The target was the DUF732 domain-containing protein from Mycolicibacterium anyangense, shown here as the sequence that was modelled: MAVGLMLGFRAAPAEAVEAWECDIMMPAADRIETALNMVSPNGTPFYVAGQLRNALSPLYGLTAPTSVDLRIRSVLVAADIDNSDPYRPASPEQLATDLATARQDLAAVRADCAP
The starting binder was an antibody Fv, with its heavy chain (HC) and light chain (LC): VH: QVQLVQSGAEVKKPGSSVKVSCKASGGTFSKYPIGWVRQAPGQGLEWVGSVLPSLGATNYARKFQGRVTITADKSSNIAYMELTSLRFEDTAVYYCARGIRNFEDPELSFLLLGMGVWGQGTTVTVSS VL: QSALTQPPSASGSPGQSVTISCTGTYNNKGRSTLFSWYQQHAGKVPKLMIFEDSNRPSGVPDRFSGSKSGNTASLTVSGLQAEDEADYYCSSGDFSLNAYVFGGGTKLTVL

Backbone model:
């Protein structure tokens, strides 16, 4: 007796990202990962923030939840690097937290687009 | 310590227009988004729209699209909200508020908005 | 536009903790971004208590904390004091609608 619900669930997550979306998302994720690997909570060069922001531009207009999550966290990481203000002082701890979350969001994008 | 001071109360007839000003003093204005929020009597907060003064970019709630114009004058540190074709249901206190961040992304600066400094409010009453 | 759903009221006794929820949208048609929380005493202007889901502005006591799990944000007020009695609003952007929205508000009563 097959469990038809399990087979239906396995066969098609109805929200699978389209192949054309992955053609955009995967190169952007690679560039984002490169920039994130340059981030150090104890001293990140300010140009890394700009590189990270530039890597995000292909994701503009995509609404897949994992791509939106990655874009939001990457913007927070970039702001943690070079945009300090009295409401949110830069701290190594906040940068480390946002970096870890951004890496989780990268993994989610790659999982959505896995063959 | 930045402060936002708004123009005074207005009484308007239906079909007319109102322009509310919001002047910043004691701090930086131009790099932060400025949001406009209204509150009708006994009701909750409602976002009207926002402006990023450094770029002149705007974002309006769909409900107000076509009736609202939000502008900013960087040199004077004044933002304005003009609402036209006034109706009785536009009677509210109108607040301006300054955001806490500019993410160097106009879309996300509006969508990640946290409004840290608020004006005192401007009462607009629409009556015949 | 996406709705942010808050309970209309909450209550607790002095010294207790209370949590106010705010449920947004997480799907292909709408997407809440980062949550903020505002306190408003009767007749007063709103005050930012939490931004970017969990950050406190300078001057906000650490007994106010924010969190998010999935599409639900929570404001927790610990060590309740009489002055915490106020209306509380959550807010968030909606990425797919390109709009900013407020929840309907929660009246917090300190018993």
């Amino acid at each position: 007796m097959a469990v038809g619900l399990m087979l239906g669930f396995r066969a098609a997550p109805a929200e699978a990202v389209e192949a054309w979306e992955c053609d955009i998302m995967m190169p952007a994720a690679d560039r984002i990962e490169t920039a994130l690997n340059m981030v150090s909570p104890n001293g990140t060069p300010f140009y890394v923030a700009g590189q990270l922001r530039n890597a995000l531009s292909p994701l503009y207009g995509l609404t897949a939840p994992t791509s939106v999550d990655l874009r939001i966290r990457s913007v927070l990481v970039a702001a943690d690097i070079d945009n300090s203000d009295p409401y949110r002082p830069a701290s190594p701890e906040q940068l480390a937290t946002d970096l870890a979350t951004a890496r989780q969001d990268l993994a989610a994008v790659r999982a959505d687009c896995a063959p | 310590q930045v402060q936002l001071v708004q123009s005074g109360a207005e009484v308007k007839k239906p079909g007319s227009s109102v322009k509310v000003s919001c002047k910043a003093s004691g701090g930086t204005f131009s790099k932060y988004p400025i949001g406009w929020v209204r509150q009708a009597p006994g009701q909750g907060l409602e976002w009207v729209g926002s402006v990023l003064p450094s770029l002149g970019a705007t974002n309006y709630a769909r409900k107000f699209q076509g009736r609202v114009t939000i502008t900013a004058d960087k040199s004077s540190n004044i933002a304005y909200m003009e609402l036209t074709s006034l109706r009785f249901e536009d009677t509210a206190v109108y607040y301006c508020a300054r955001g806490i961040r500019n993410f160097e992304d106009p879309e996300l600066s509006f969508l990640l908005l946290g409004m840290g400094v608020w004006g005192q409010g401007t009462t607009v009453t629409v009556s015949s | 536009q996406s709705a942010l759903t808050q309970p209309p009221s909450a209550s607790g006794s002095p010294g207790q903790s209370v949590t106010i929820s705010c449920t947004g949208t997480y799907n292909n048609k709408g997407r809440s971004t980062l949550f903020s929380w505002y306190q408003q005493h009767a007749g007063k202007v709103p005050k930012l208590m939490i931004f970017e889901d969990s950050n406190r502005p300078s001057g906000v006591p650490d007994r106010f904390s924010g969190s998010k799990s999935g599409n639900t944000a929570s404001l927790t007020v610990s060590g309740l004091q009489a002055e915490d009695e106020a209306d509380y609003y959550c807010s968030s952007g909606d990425f797919s609608l390109n709009a900013y929205v407020f929840g309907g508000g929660t009246k917090l009563t300190v018993l």
Every structure in this talk, and every verdict of stronger or weaker binding, came out of a computation; none of it was checked at the bench.

The first design carried one change, LC Pro57→Leu, in the second light-chain loop, CDR-L2. Residues here are counted straight along each chain. Against the template, meaning the best design so far, this change was a large predicted loss for binding. Pro57 had only brushed target Tyr87. With leucine there, the model no longer settled on a reliable way for the two proteins to dock. So slight a contact doesn't explain so large a drop, and the template stayed as it was.

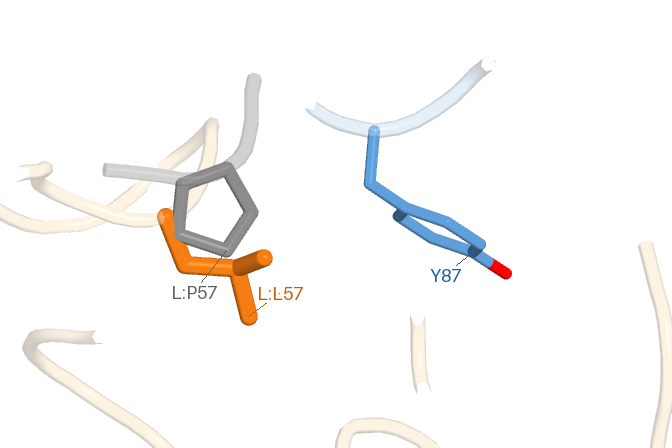
Close-up of LC Pro57→Leu near target Tyr87, with the old side chain in gray, the new one in orange and the target residue in blue. Dashes in these pictures mark polar contacts in a single prediction; only those that persist from model to model count as bonds in the text.

The next design had LC Asp53→Ser, also in CDR-L2. Under this change, the interface with the target was predicted to become much weaker. In the template, the negative Asp53 formed a salt bridge with the positive Arg73 of the target. Serine is uncharged and can't replace that pairing, which may be part of the reason, though the model gave no dependable pose to check it against. The template was kept.

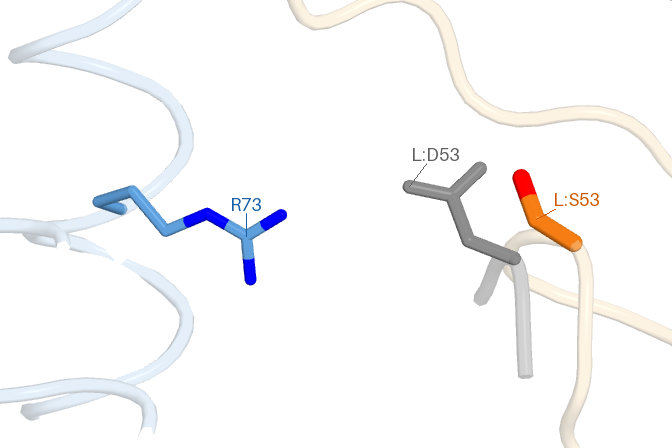
Close-up of LC Asp53→Ser, with target Arg73 drawn.

Then came HC Phe103→Trp, in the long third heavy-chain loop, CDR-H3. From what the model said, this change likely diminished binding, by a plain margin. Phe103 sat against target Val75, Leu76 and Ala79, a greasy patch that suits an aromatic ring. Tryptophan is aromatic too, but larger, and its size may have been the trouble. No trustworthy pose came back to confirm that, and the template was unchanged.

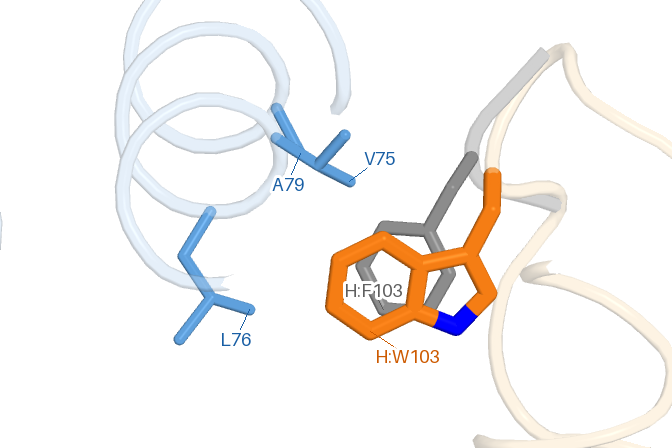
Close-up of HC Phe103→Trp, laid onto the earlier design's pose, with target Val75, Leu76 and Ala79 drawn.

The following design carried LC Ser32→Met, in the first light-chain loop, CDR-L1. When this change was put into the binder, affinity for the target was predicted to rise, plainly. Neither serine nor methionine held a steady contact with the target. The differences were elsewhere: HC Asp105 and Pro106 now rested on target Tyr60, and HC Leu108 reached Ile72, while LC Tyr26 left Pro65 and LC Asp53 lost its salt bridge with Arg73. How position 32 would bring this about isn't clear from the contacts. The methionine was carried forward into the new template.

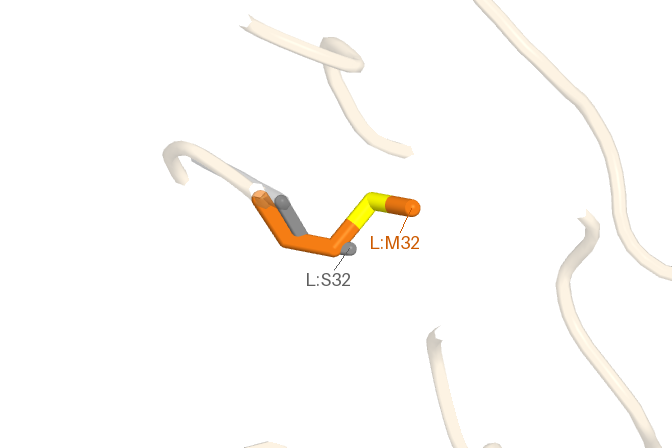
Close-up of LC Ser32→Met, with the old binder laid onto the new pose and no target residue close enough to be drawn.

On that template, the next change was LC Asn55→Val, back in CDR-L2. There was reason to expect that it made binding to the target stronger, again by a plain step. Asn55 had sat at the fringe of target Arg88 and Gln94, and Val55 did the same. With no listed contact altered, the model left the gain unexplained. Val55 joined Met32 in the template.

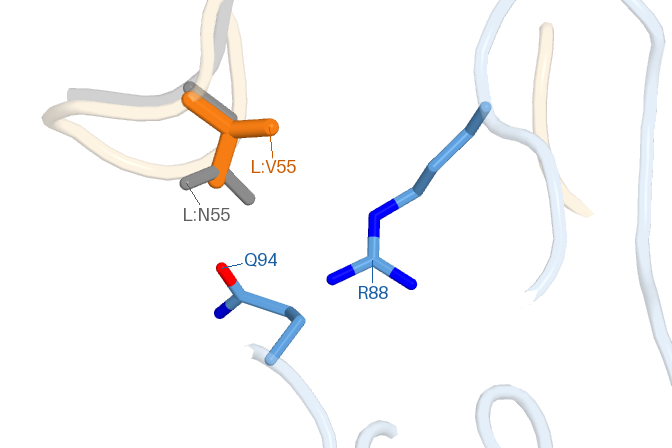
Close-up of LC Asn55→Val, with target Arg88 and Gln94 drawn.

Next was HC Glu104→Leu, in CDR-H3. This change was a plain loss for binding, as predicted. Glu104 lay against target Arg53, and in the starting model it also formed a salt bridge there. Leucine still lay against Arg53, but without a negative charge to offer the arginine, which probably accounts for some of the loss. LC Lys68 also ended up near target Arg73, positive beside positive. Glu104 stayed in the template.

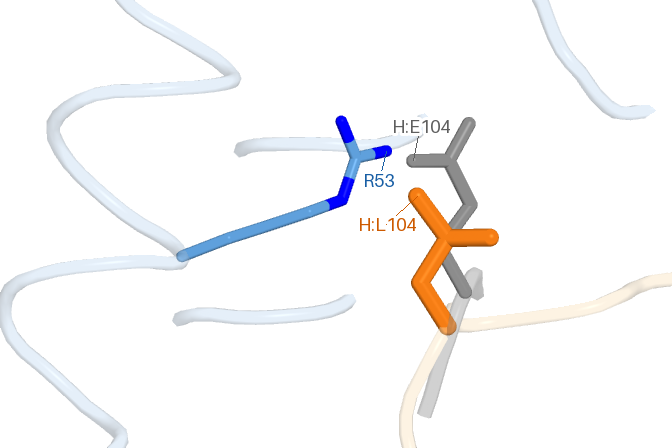
Close-up of HC Glu104→Leu, with target Arg53 drawn.

The next design had LC Arg31→Phe, in CDR-L1. Under this change, the interface with the target was predicted to become weaker. Arg31 had formed a salt bridge with target Asp69. Phenylalanine only grazed Thr63 and Pro65 instead. Losing the positive charge opposite an aspartate is the likely reason, and the arginine was retained.

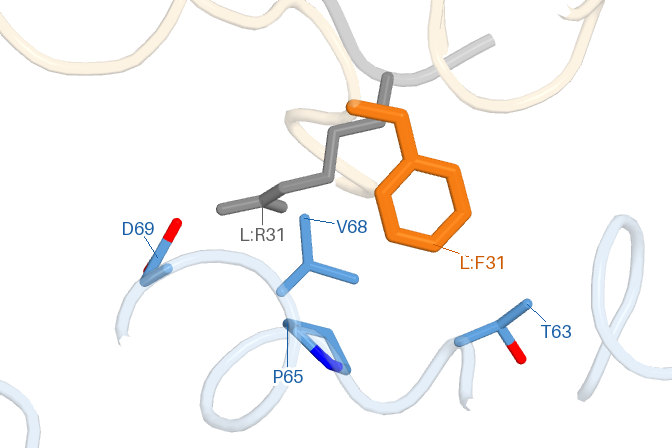
Close-up of LC Arg31→Phe, with target Thr63, Pro65, Val68 and Asp69 drawn.

Then HC Tyr32→Arg, in the first heavy-chain loop, CDR-H1. From what the model said, this change likely diminished binding, and by a lot. Tyr32 had skirted target Asn83, Ser84 and Asp85. An arginine near Asp85 might look attractive on charge alone, yet the model found no convincing pose for it. The contacts don't say why, and the template kept its tyrosine.

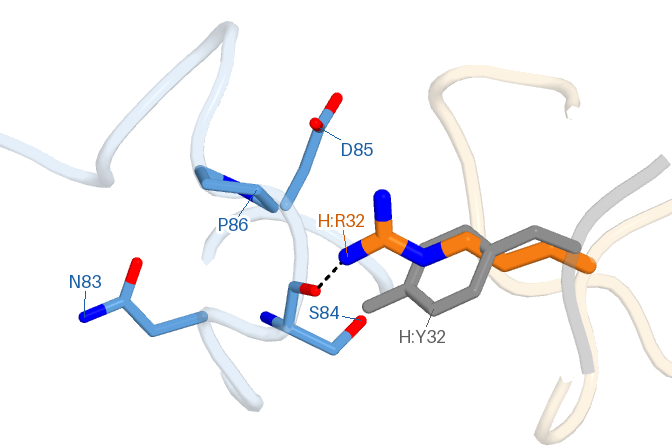
Close-up of HC Tyr32→Arg, with target Asn83, Ser84, Asp85 and Pro86 drawn.

After that came HC Glu107→Leu, in CDR-H3. When this change was put into the binder, affinity for the target was predicted to fall sharply. Glu107 had been in a salt bridge with target Arg71; Leu107 merely skimmed Leu62, Val68 and Arg71. The whole binder shifted, and HC Arg101 lost its salt bridge with Asp80 along with its packing against Ala79 and Arg88. New packing by HC Glu104 on Tyr60 and LC Phe51 on Tyr87 didn't make up for it, and LC Glu52 came close to the like-charged Asp85. The loss of charge pairing probably mattered most. The template was not altered.

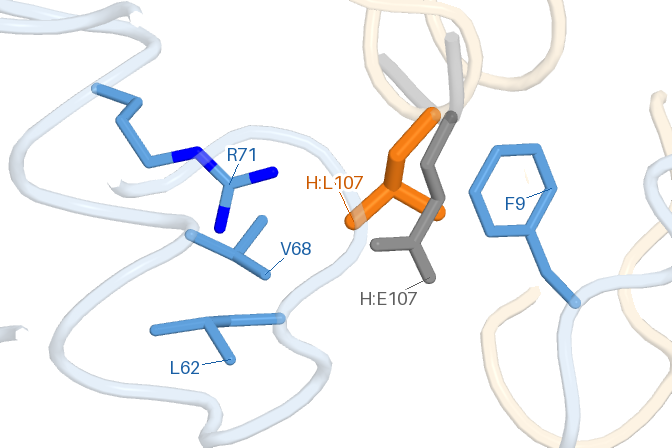
Close-up of HC Glu107→Leu, with the old binder laid onto the new pose and target Phe9, Leu62, Val68 and Arg71 drawn.

The next change was LC Thr33→Met, in CDR-L1. There was reason to expect that it made binding to the target much weaker. Threonine had packed against target Ile72, and methionine did too. But HC Leu108 lost its place on Ile72, and LC Pro57 came away from Tyr87. A longer side chain may have crowded its neighbors, even though LC Asp53 regained its salt bridge with Arg73. Thr33 remained.

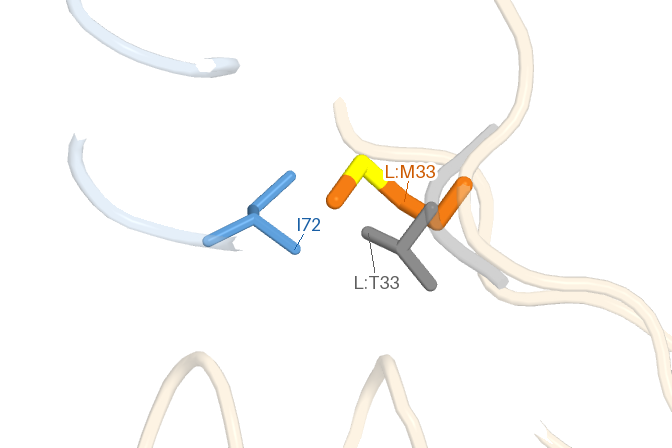
Close-up of LC Thr33→Met, with target Ile72 drawn.

Next, HC Ile100→Glu, in CDR-H3. This change was a predicted loss for binding, of plain size. Ile100 had packed on target Tyr87 and Arg88. Glutamate gave up that packing and sat near Asp85, negative facing negative, and that repulsion is a reasonable explanation. The isoleucine stayed.

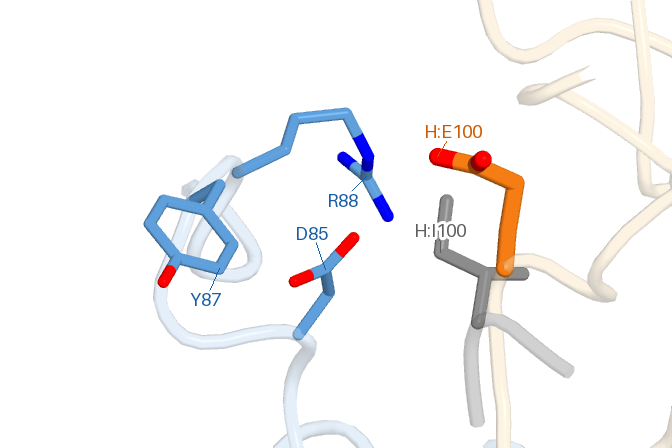
Close-up of HC Ile100→Glu, with target Asp85, Tyr87 and Arg88 drawn.

Position 31 of the light chain came round again, this time as LC Arg31→Lys. Under this change, the interface with the target was predicted to become plainly weaker. The salt bridge with target Asp69 survived, since lysine is also positive, and HC Gln1 even gained a hydrogen bond to Tyr87. So the contacts don't explain this loss; keeping the charge was simply not enough. The template held on to Arg31.

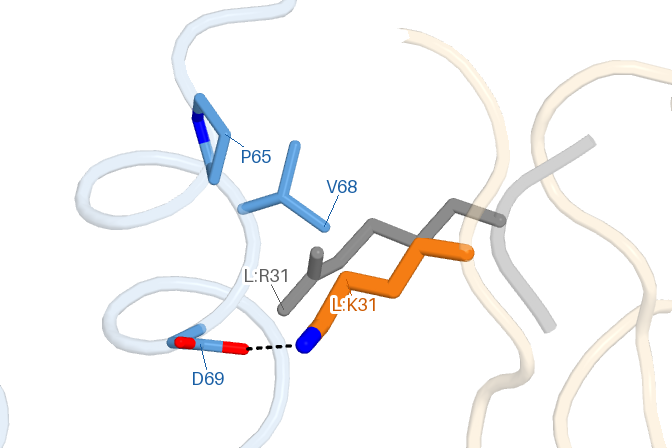
Close-up of LC Arg31→Lys, with target Pro65, Val68 and Asp69 drawn.

Then HC Asn102→Thr, in CDR-H3. From what the model said, this change likely diminished binding, by a plain margin. The backbone of Asn102 had hydrogen-bonded to target Asn83, whereas Thr102 just brushed Ser84. The binder shifted: HC Ile100 came off Tyr87 and HC Arg101 came off Ala79. On the other side, LC Asp53 paired with Arg73 and LC Val55 packed on Gln94. The losses seem to have outweighed those gains, and Asn102 was kept.

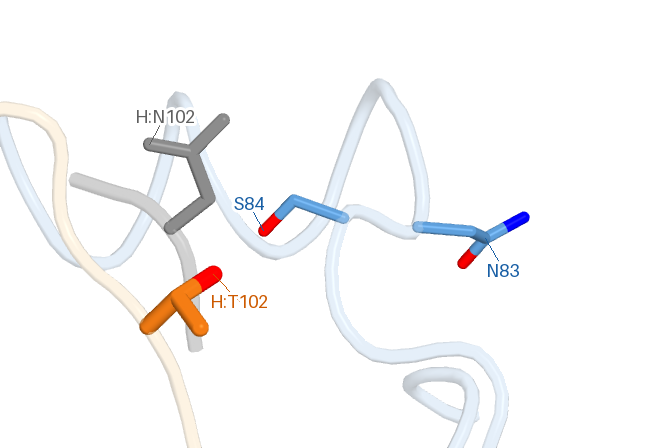
Close-up of HC Asn102→Thr, with target Asn83 and Ser84 drawn.

The following design carried HC Gly116→Arg, near the end of CDR-H3. When this change was put into the binder, affinity for the target was predicted to fall, plainly. Gly116 had only touched the edge of target Tyr87, while arginine packed on it properly. Yet LC Pro57 lost its own packing on Tyr87, so the bulky newcomer may have displaced a neighbor. The glycine stayed in the template.

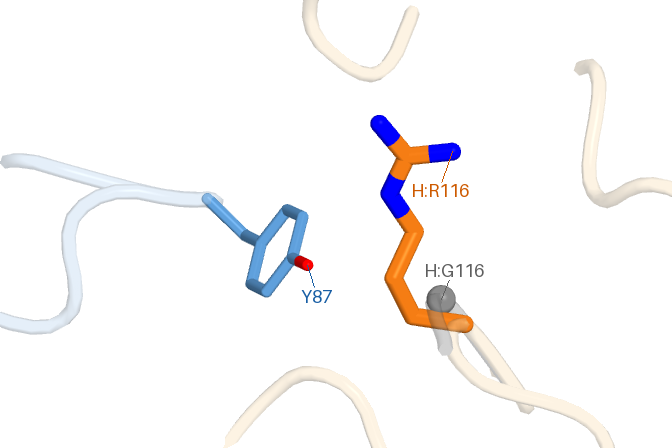
Close-up of HC Gly116→Arg, with target Tyr87 drawn.

Next was LC Phe51→Leu, a framework residue just before CDR-L2. There was reason to expect that this change made binding to the target stronger, by a plain step. Both side chains packed on target Arg88. With leucine, the backbone of HC Val2 gained a hydrogen bond to Tyr87, while LC Pro57 lost its packing there. The smaller side chain may have let the chains settle differently, but that is only a guess. Leu51 went into the template with Met32 and Val55.

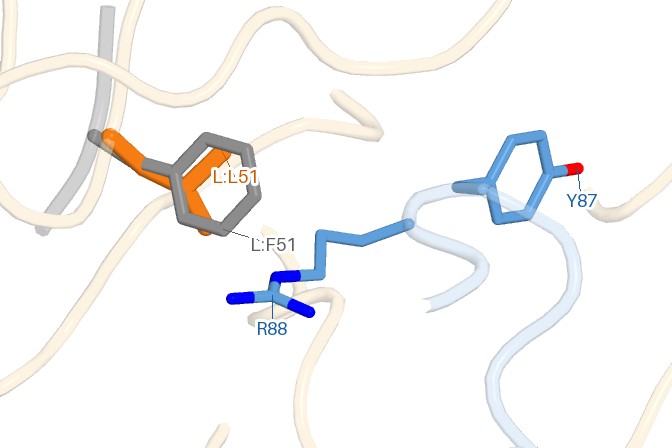
Close-up of LC Phe51→Leu, with target Tyr87 and Arg88 drawn.

HC position 100 was then revisited with Ile100→Gly. This change was a large predicted loss for binding. Isoleucine had packed on target Tyr87 and Arg88; glycine, with no side chain to speak of, barely reached Asp85 and Tyr87. Hydrogen bonds from HC Val2 to Tyr87 and HC Tyr32 to Asp85 disappeared, as did the salt bridge between HC Arg101 and Asp80. Lost nonpolar bulk is the likely root. The template was left alone.

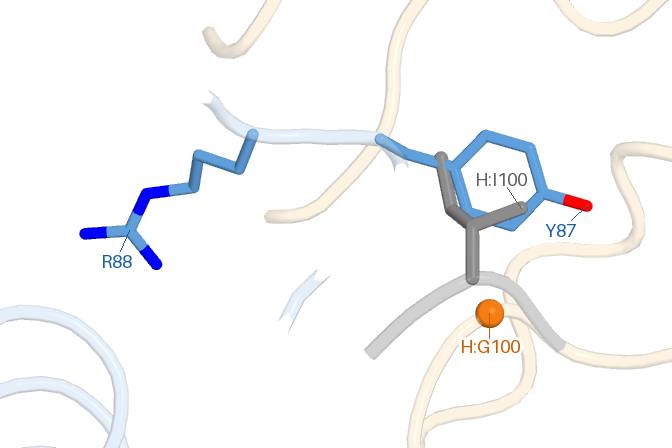
Close-up of HC Ile100→Gly, with target Tyr87 and Arg88 drawn.

Another design returned to LC position 33, with Thr33→His. Under this change, the interface with the target was predicted to become much weaker. Histidine still packed on target Ile72, as threonine had, but the same three contacts vanished: HC Val2 with Tyr87, HC Tyr32 with Asp85, and HC Arg101 with Asp80. Histidine's larger size may be to blame, as with methionine. Thr33 stayed.

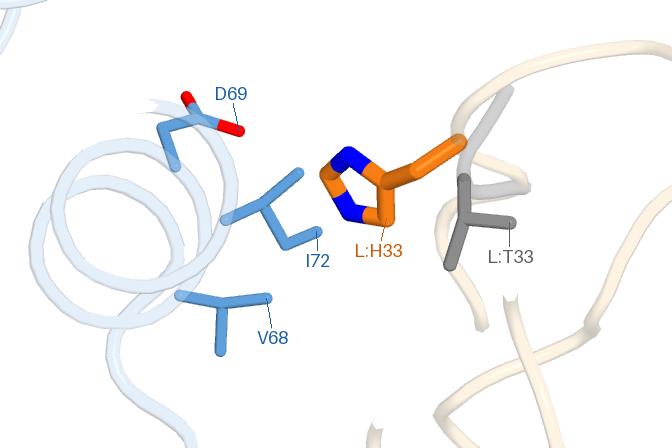
Close-up of LC Thr33→His, with target Val68, Asp69 and Ile72 drawn.

That left the template with LC Ser32→Met, Asn55→Val and Phe51→Leu as the overall best, predicted to bind far better than the starting binder: VH: QVQLVQSGAEVKKPGSSVKVSCKASGGTFSKYPIGWVRQAPGQGLEWVGSVLPSLGATNYARKFQGRVTITADKSSNIAYMELTSLRFEDTAVYYCARGIRNFEDPELSFLLLGMGVWGQGTTVTVSS VL: QSALTQPPSASGSPGQSVTISCTGTYNNKGRMTLFSWYQQHAGKVPKLMILEDSVRPSGVPDRFSGSKSGNTASLTVSGLQAEDEADYYCSSGDFSLNAYVFGGGTKLTVL

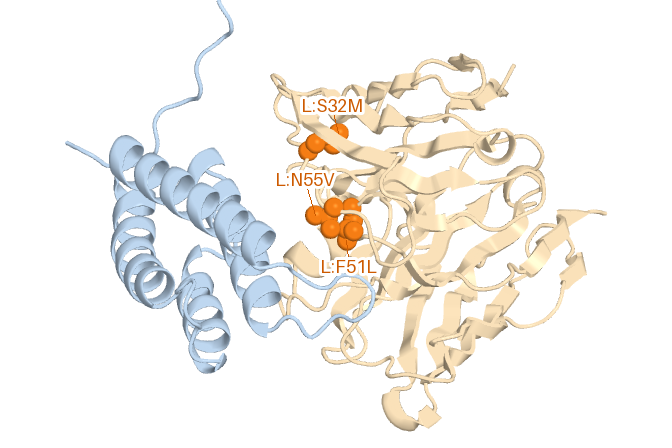
The whole final complex, with the target in pale blue, the binder in pale orange and the side chains that differ from the start as orange spheres.

So what did this target want from a binder, as far as the predictions go? Mostly, a well-matched CDR-H3. They favored negative side chains at HC 104 and 107, facing target Arg53 and Arg71, since leucine lost at both. They favored a nonpolar side chain with some bulk at HC 100, against Tyr87 and Arg88, where both glutamate and glycine lost. Phenylalanine suited HC 103, on the Val75, Leu76 and Ala79 patch, better than tryptophan did. Asparagine at HC 102 and glycine at HC 116 also beat their single alternatives.

On the light chain, position 31 favored arginine opposite Asp69, and lysine's loss showed that charge alone didn't suffice. Position 33 favored small threonine beside Ile72 over methionine or histidine. Leucine at 51, valine at 55 and methionine at 32 each helped when added alone, though the contacts explained little of it.

The things to avoid were negative charge near Asp85, loss of the acids facing the arginines, and extra bulk in spots already filled. HC Tyr32 and LC Pro57 were best left alone, for reasons the model didn't reveal. LC Asp53 calls for more caution: serine lost badly there in the starting binder, yet the aspartate's salt bridge with Arg73 was absent from the final model.